Designing an antibody Fv against a Robinsoniella HPr family protein

The starting design is an antibody Fv that sits against the strands and adjoining loops of an HPr family phosphocarrier protein from Robinsoniella. The target sequence may be a single domain of that protein. All structures here are computed, and every effect on binding is a call made from a prediction model's assessment of the interface, with nothing measured.

Target: MNRGMKINLNEVSKAQEFVKLCSTYEDDVNVYSGRYILDGKSIIGIFSADLSQTVQAEILTPDKAVADDFYTKISKYGVK

Starting design: VH: EVQLQQSGAELVKPGASVKLSCKASGYTFTDYRMHWVKQRPGQGLEWIGLINLKRGKAYYNEKFKTRATLTVDKSSSTAYMQLSSLTSEDSAVYYCARMGFGIEVNYLDVWGTGTTVTVSS VL: QIVLTQSPALMAASPGEKVTITCSVSSSSSLGYLHWYQQKSETSPKPWIYGDDDLASGVPIRFSGSGSGTSYSLTISSLEAEDAATYYCQQEPRVRLTFGGGTKLEIK

A model of the two together, with the target as the first chain:
């Protein structure tokens, strides 16, 4: 299922940095934790998830260049 | 009580514009995206576009992109859709429907009451 | 460009019959969950089955959803008169939503 990139936000600093990054884009960012859909721009929303588990991040944009830029920048949170 | 109350029926002439409203109650308005859907009589559902209610960013079906404008008034918890250059093909029921964050998968969980637009000369 | 093709477009069945309606997705790429909405005459659509196979609140257990990839079905194990409606599938391609053309189910 293509719901964006699998990432780990298993440290407070990673989650905070991720939320700040998402906030630099106009487009919404969905964070999928199981069947839950969280707002990637909401620190409170992100901390409501079980961050010990892998989540998926997807930018909701029709613009391929914006999407490629986003996924490049969040790859540092990627799972191996 | 989660509700999406839509404005009343519109009778308009070809070439005119119409601005439809969708007033939300019973939940935190800006936590959701608002989608707009068209349904002609006896026909299926056609997606018009969506708007992020917190940030105001809108996305459109290419078919409607030049004539539809989605806006939001956060202070009144009301989303709007304006459709210009109306023709008889625009005679339809127009729905707003929310899609949000939370425990559920991403689907249109609450639909508005619908607004009937009739374009007649 | 995702196209959802529902089959049949129109059908009629007797109470007690098993009914299956299908939704085919034009792309083999996984784009997210498939959802079903029920719409009765003169009313707004209602969520019916979400996340491929979960029943929305209040939906009778005679309804089930199944499928994956490009082929999905809504099944009614034993048709009841109140099930007469039009059923729409919807697959969310993230920003843009796409609906199937609908299946109108009538009771004989």
């Amino acid at each position: 299922m293509n719901r964006g990139m699998k990432i780990n936000l298993n440290e407070v600093s990673k989650a905070q940095e991720f939320v700040k990054l998402c906030s630099t884009y106009e487009d919404d960012v969905n964070v999928y934790s199981g069947r839950y859909i969280l707002d990637g721009k909401s620190i409170i929303g992100i901390f409501s998830a079980d961050l010990s588990q892998t989540v998926q991040a997807e930018i909701l944009t029709p613009d391929k260049a914006v999407a490629d830029d986003f996924y490049t920048k969040i790859s540092k949170y990627g799972v191996k | 009580e989660v509700q999406l109350q839509q404005s009343g029926a519109e009778l308009v002439k070809p070439g005119a514009s119409v601005k439809l409203s969708c007033k939300a109650s019973g939940y935190t308005f800006t936590d959701y995206r608002m989608h707009w859907v068209k349904q002609r009589p006896g026909q299926g559902l056609e997606w018009i576009g969506l708007i992020n209610l917190k940030r105001g960013k809108a996305y459109y079906n290419e078919k409607f992109k030049t004539r539809a404008t989605l806006t939001v008034d956060k202070s009144s918890s009301t989303a709007y859709m304006q459709l210009s250059s109306l023709t008889s093909e625009d005679s339809a029921v127009y729905y707003c429907a929310r899609m949000g964050f939370g425990i559920e998968v991403n689907y249109l969980d609450v639909w508005g009451t619908g607004t009937t637009v009739t374009v007649s000369s | 460009q995702i196209v959802l093709t529902q089959s049949p477009a129109l059908m009629a069945a007797s109470p007690g019959e098993k009914v299956t309606i299908t939704c085919s997705v034009s792309s083999s790429s996984s784009l997210g969950y498939l959802h079903w909405y029920q719409q009765k005459s003169e009313t707004s659509p209602k969520p019916w089955i979400y996340g491929d196979d979960d029943l929305a609140s209040g939906v009778p257990i005679r309804f089930s959803g199944s499928g994956s990839g490009t082929s999905y079905s809504l099944t009614i194990s034993s048709l009841e008169a109140e099930d007469a409606a039009t059923y729409y599938c919807q697959q969310e391609p993230r920003v843009r939503l796409t609906f199937g053309g609908g299946t109108k189910l009538e009771i004989k």

Numbering runs sequentially along each chain, with no antibody scheme. Heavy-chain R33, N52, R55, K57 and Y59 gather around the target's acidic E26–D28 loop, while CDR-H3 lies along target R35 to D39. Light-chain Y33 rests on the target's N-terminus, D54 pairs with target R35, and R94 and V95 meet the target between E58 and T61. Each step is made on the best design so far, called the working design, and compared with it.

The first step combines heavy-chain G102I with light-chain R94G, and predicted affinity falls. In CDR-H3, the isoleucine keeps the glycine's backbone hydrogen bond to target I37. In CDR-L3, removing the arginine costs its packing and salt bridge with target E58, and light-chain Y33 also loses touch with target M1. Either the lost charge pair or the added bulk could be responsible. Neither change is kept.

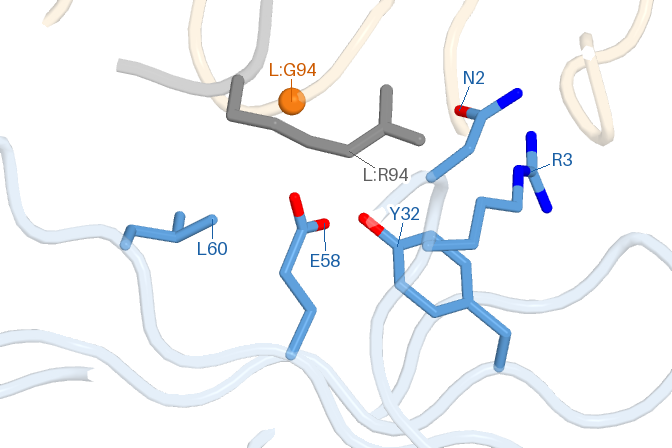
Light-chain R94G near target R3, Y32, E58 and L60, with the old side chain gray, the new one orange and target residues blue. Each close-up shows one of several predicted models, with close polar atoms joined by dashes; the text follows the consensus of the predictions, so the two can differ.

Heavy-chain F101L and I103L, both in CDR-H3, leave predicted binding about the same. Leucine at 101 still packs against target I37 and D39 but no longer reaches L38. Leucine at 103 holds on to target Y36 and adds S48, and heavy-chain N106 gains a hydrogen bond to the target's I37 backbone. These exchanges of one hydrophobic side chain for another seem to balance out, and the working design stays as it is.

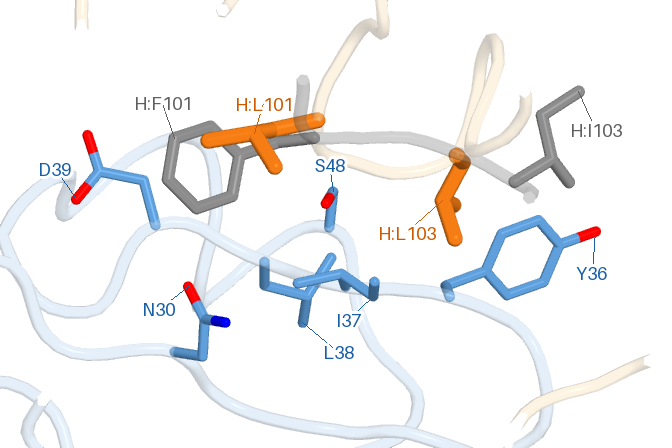
Heavy-chain F101L and I103L beside target Y36, I37, L38, D39 and S48.

With heavy-chain G102T and light-chain S30V, the design is less likely to bind, by the model. The threonine only grazes target I37, and the backbone hydrogen bond is gone. Position 30, in CDR-L1, has little contact with target M1 and N2 as either serine or valine. The lost bond is the more visible cause, perhaps because a branched residue fits this backbone less easily than glycine. Both changes are dropped.

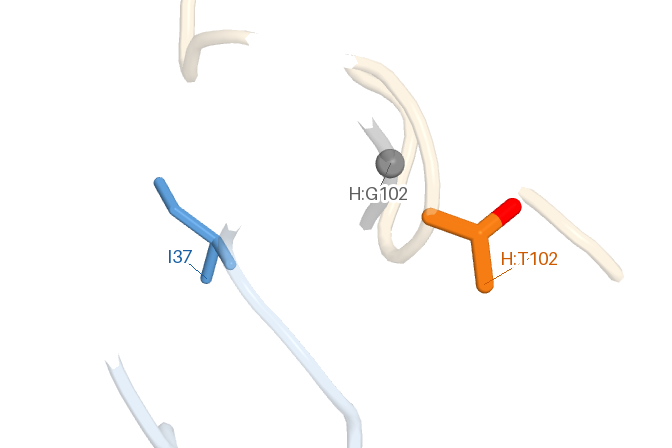
Heavy-chain G102T next to target I37.

Light-chain Y33F and V95Y come out ahead in the prediction. The tyrosine at 33 in CDR-L1 lay against target M1 and R3, whereas the phenylalanine packs against target R35, whose long side chain offers a good surface for a ring. The new tyrosine at 95 keeps the valine's contact with target L60 and gives up T61. The gain cannot be divided between the two, and both enter the working design.

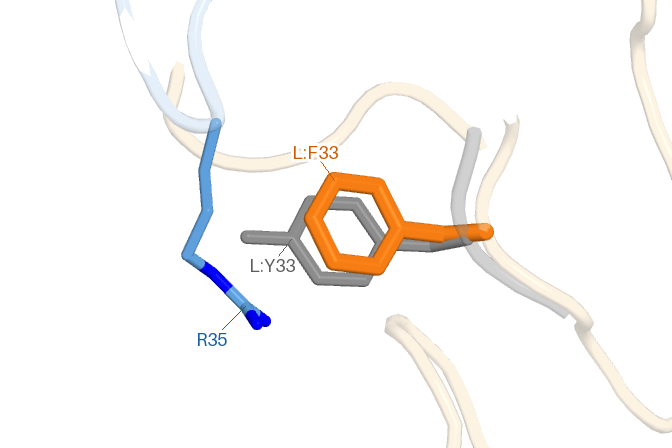
Light-chain Y33F by target R35, with the old binder laid onto the new pose.

Heavy-chain I103T with light-chain G32S makes no real difference to predicted affinity. By now heavy-chain I103 only brushes target Y36, and threonine is just as loosely placed near Y36 and S48. Light-chain position 32 remains at the fringe of target R3. Small polar side chains appear to have little to gain or lose here, and neither is carried forward.

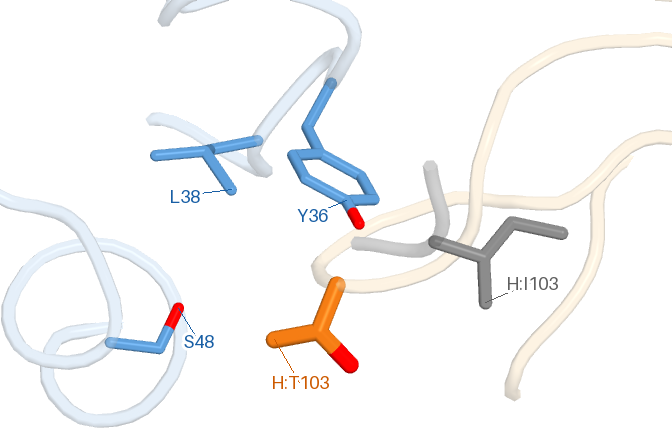
Heavy-chain I103T near target Y36, L38 and S48.

Predicted binding is weaker after heavy-chain R55F and light-chain L31S. The CDR-H2 arginine forms salt bridges with target D28 and D39, though it also lies close to the like charge of target K41. Phenylalanine packs against target E26 and K41 but cannot pair with the acids, and heavy-chain Y59 loses its bond to the D28 backbone. The serine keeps the leucine's contact with target R3 and loses M1. The arginine's salt bridges may well outweigh the repulsion, and the pair is set aside.

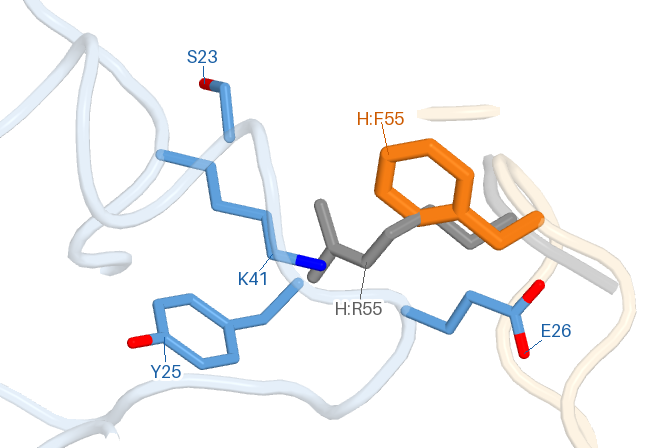
Heavy-chain R55F near target E26 and K41, with the old binder laid onto the new pose.

Heavy-chain Y59F is tried alone, and the modelled interface deteriorates. This CDR-H2 tyrosine hydrogen bonds to the backbone at target D28 and L60 and packs against both. Phenylalanine lies on target L60 and T61 without those bonds, and heavy-chain K57 loses its salt bridge to target D27. As only a hydroxyl is removed, that group probably anchors the loop against the target. The tyrosine stays.

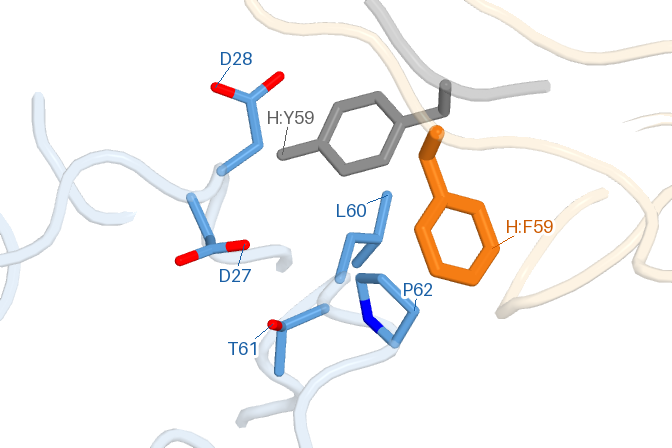
Heavy-chain Y59F among target D27, D28, L60, T61 and P62.

Next come light-chain S29V and R94G, and predicted affinity rises sharply. The CDR-L1 serine hardly reached target M1, while valine packs against target R3. Glycine gives up the salt bridge to target E58, but its neighbors engage: light-chain P93 makes a backbone-to-backbone hydrogen bond with target R3, and light-chain Y95 gains a backbone hydrogen bond to E58. Around target D28, heavy-chain Y59 gains a hydrogen bond and heavy-chain R33 loses its salt bridge.

Removing the arginine may let CDR-L3 settle closer to the target. R94G was also part of the unsuccessful first step, however, so any benefit may depend on the valine, the two aromatic changes already adopted, or keeping heavy-chain G102. Both changes join the working design.

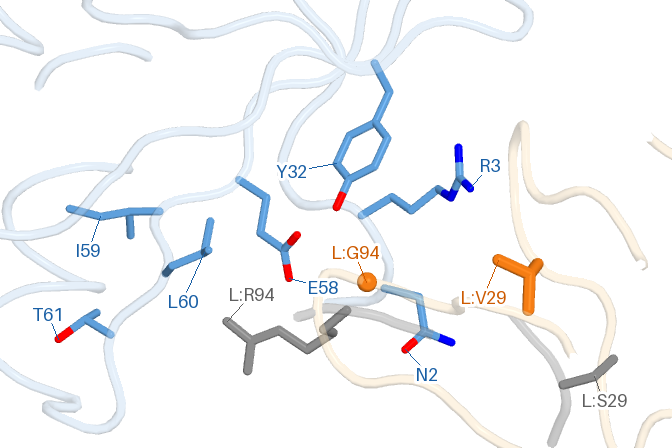
Light-chain R94G and S29V near target R3, Y32, E58 and L60.

Heavy-chain R33H with light-chain Y95R comes out far behind in the prediction. The CDR-H1 arginine hydrogen bonds to target N30, and the shorter histidine finds no stable contact. Arginine at 95 retains packing on target L60 but loses the tyrosine's packing on E58 and its backbone hydrogen bonds with target Y32 and E58. Light-chain E92 also lets go of target R3. No salt bridge to E58 appears in return, and neither change is kept.

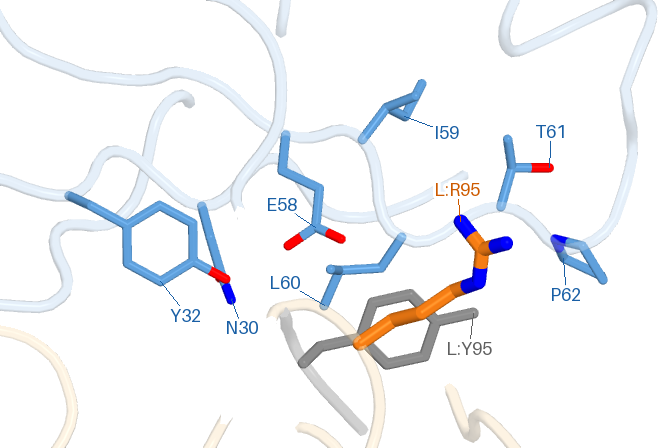
Light-chain Y95R near target Y32, E58 and L60.

After light-chain G32R and G94P, predicted binding is weaker. The arginine packs against target R3 and Y32 and hydrogen bonds to the backbone at G34 and R35, but it brings a positive charge close to R3. Proline adds packing on target E58 and L60. Elsewhere, heavy-chain R33 replaces heavy-chain R55 in pairing with target D28, and light-chain L31 leaves target Q56. Charge repulsion or a stiffer CDR-L3 could offset the new contacts, and both glycines remain.

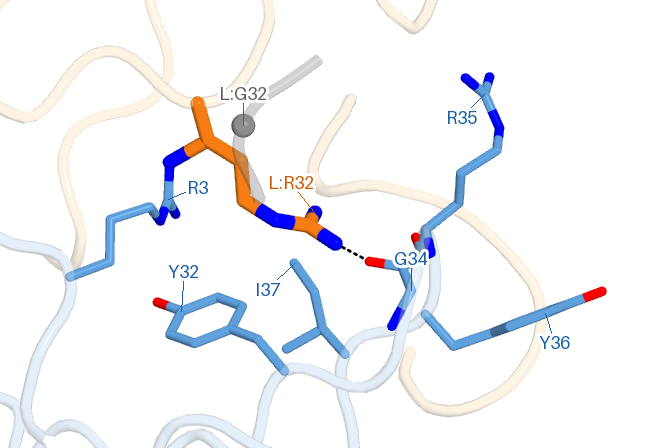
Light-chain G32R among target R3, Y32, G34 and R35.

Light-chain F33E and Y95L make the design much less likely to bind, by the model. Glutamate forms a salt bridge with target R35 but loses the ring's contact with G34. Leucine, like arginine before it, keeps only target L60 of the partners held by light-chain Y95. Light-chain E92 and P93 lose their hydrogen bonds to target R3. The similar losses in both replacements of Y95 suggest that its ring helps seat CDR-L3, although neither was tried alone. The pair is discarded.

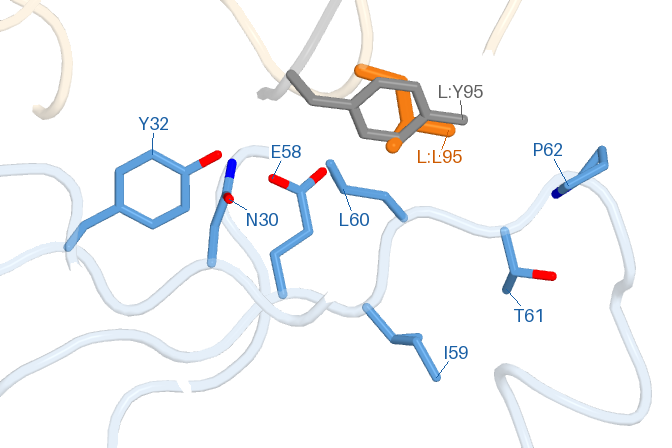
Light-chain Y95L near target Y32, E58 and L60.

Pairing heavy-chain Y59F with light-chain L31F makes predicted affinity fall steeply. Without the hydroxyl, the hydrogen bonds to target D28 vanish, and heavy-chain K57 again parts from target D27. Phenylalanine at 31 preserves the leucine's contacts with target R3 and Q56 and adds Y32, but light-chain P93 loses its bond to R3. Y59F was unfavorable alone, so it probably accounts for part of the drop. Neither change is retained.

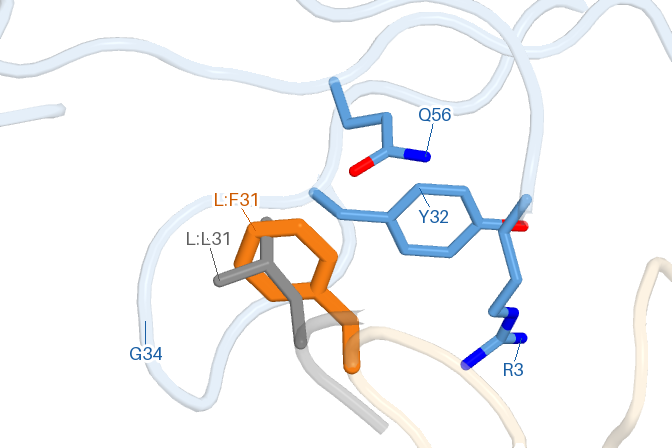
Light-chain L31F near target R3, Y32, G34 and Q56.

Heavy-chain N52G and F101Y come out about level in the prediction. Glycine gives up the CDR-H2 asparagine's hydrogen bond and packing with target D28. Tyrosine trades packing on target I37 and L38 for a hydrogen bond to D39, which also gains a salt bridge from heavy-chain K54. The new polar contacts may compensate for the losses, and the working design is unchanged.

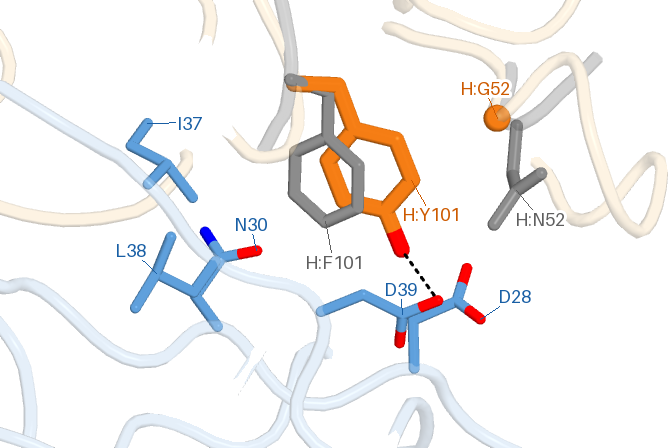
Heavy-chain F101Y and N52G near target D28, I37, L38 and D39.

With light-chain G51N alone, the modelled interface improves. The CDR-L2 glycine scarcely meets target R35, whereas asparagine packs against it. Heavy-chain E104 and N106 also close in on R35, and light-chain S30 gains a hydrogen bond to target K6. A modest polar side chain seems to fill out the pocket around the arginine, and the change is adopted.

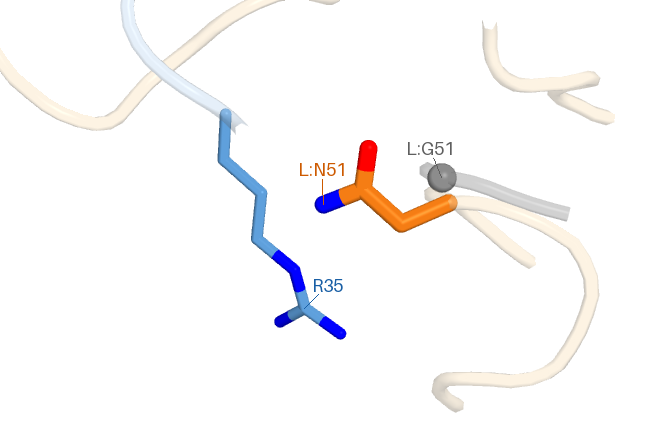
Light-chain G51N beside target R35.

Predicted binding is much weaker with heavy-chain G102I and light-chain D54N. The neutral asparagine loses the salt bridge to target R35 and has no lasting contact. The pose shifts: the isoleucine packs against target Y36, and the backbone bond to target I37 passes to heavy-chain F101, which leaves target L38 and D39. Both the lost charge and the displaced CDR-H3 are plausible causes, and both changes are rejected.

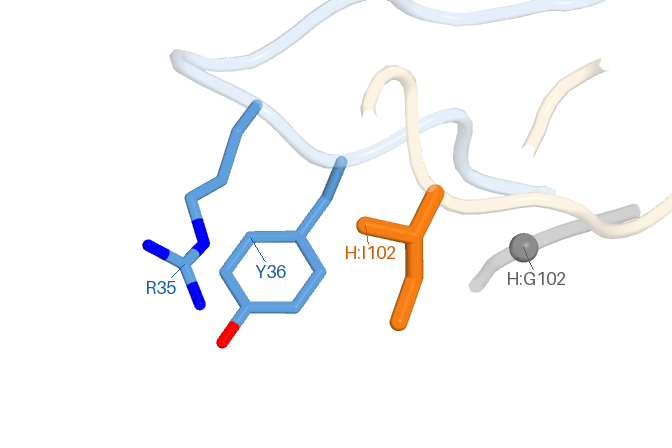
Heavy-chain G102I near target R35 and Y36, with the old binder laid onto the new pose.

Heavy-chain F101L with light-chain S30E comes out behind in the prediction. Leucine keeps only target D39 of the ring's packing partners. Glutamate loses the serine's hydrogen bond to target K6 and forms no salt bridge with K6 or R3. F101L was tolerated in an earlier pairing, so the cost may lie with the glutamate or with the leucine's reduced packing in this setting. Neither is kept.

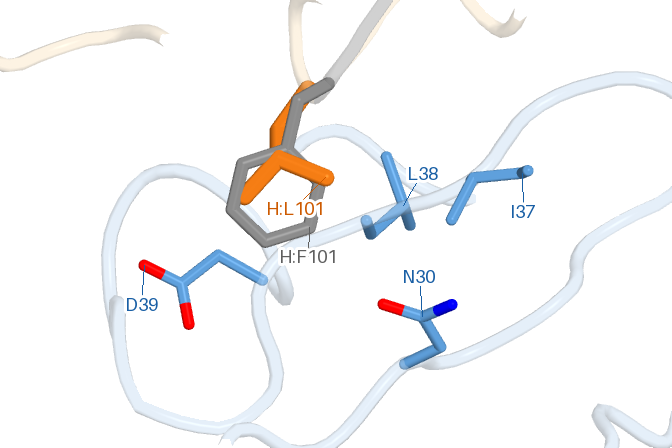
Heavy-chain F101L near target I37, L38 and D39.

The best design overall carries light-chain S29V, Y33F, G51N, R94G and V95Y, with the heavy chain unchanged. It comes out far ahead of the start in the prediction, and its interface is modelled with confidence.

Final design: VH: EVQLQQSGAELVKPGASVKLSCKASGYTFTDYRMHWVKQRPGQGLEWIGLINLKRGKAYYNEKFKTRATLTVDKSSSTAYMQLSSLTSEDSAVYYCARMGFGIEVNYLDVWGTGTTVTVSS VL: QIVLTQSPALMAASPGEKVTITCSVSSSVSLGFLHWYQQKSETSPKPWIYNDDDLASGVPIRFSGSGSGTSYSLTISSLEAEDAATYYCQQEPGYRLTFGGGTKLEIK

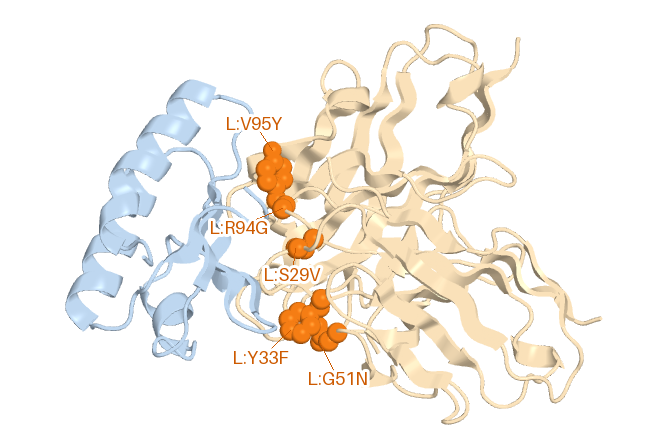
The whole final complex, with the target pale blue, the binder pale orange and side chains that differ from the start as orange spheres.

Around target D27, D28, N30 and D39, the predictions favor positive charges and hydrogen bond donors: heavy-chain R33, R55, K57 and, most clearly, the hydroxyl of Y59. Along target I37 to D39 they favor a ring at heavy-chain 101 and glycine at 102, where every design with a branched replacement fell behind. Around target R35 they favor a ring at light-chain 33, asparagine at 51 and a negative charge at 54. Near target R3, E58 and L60 they favor a small hydrophobic residue at light-chain 29, glycine at 94 and tyrosine at 95, which go together with close backbone hydrogen bonding.

The predictions argue against placing a positive charge beside target R3, stripping the charges that pair with target D28 and R35, or giving up the light-chain rings, even for a new salt bridge. Only heavy-chain Y59F and light-chain G51N were tried alone, so the other preferences are inferences from paired changes and modelled contacts.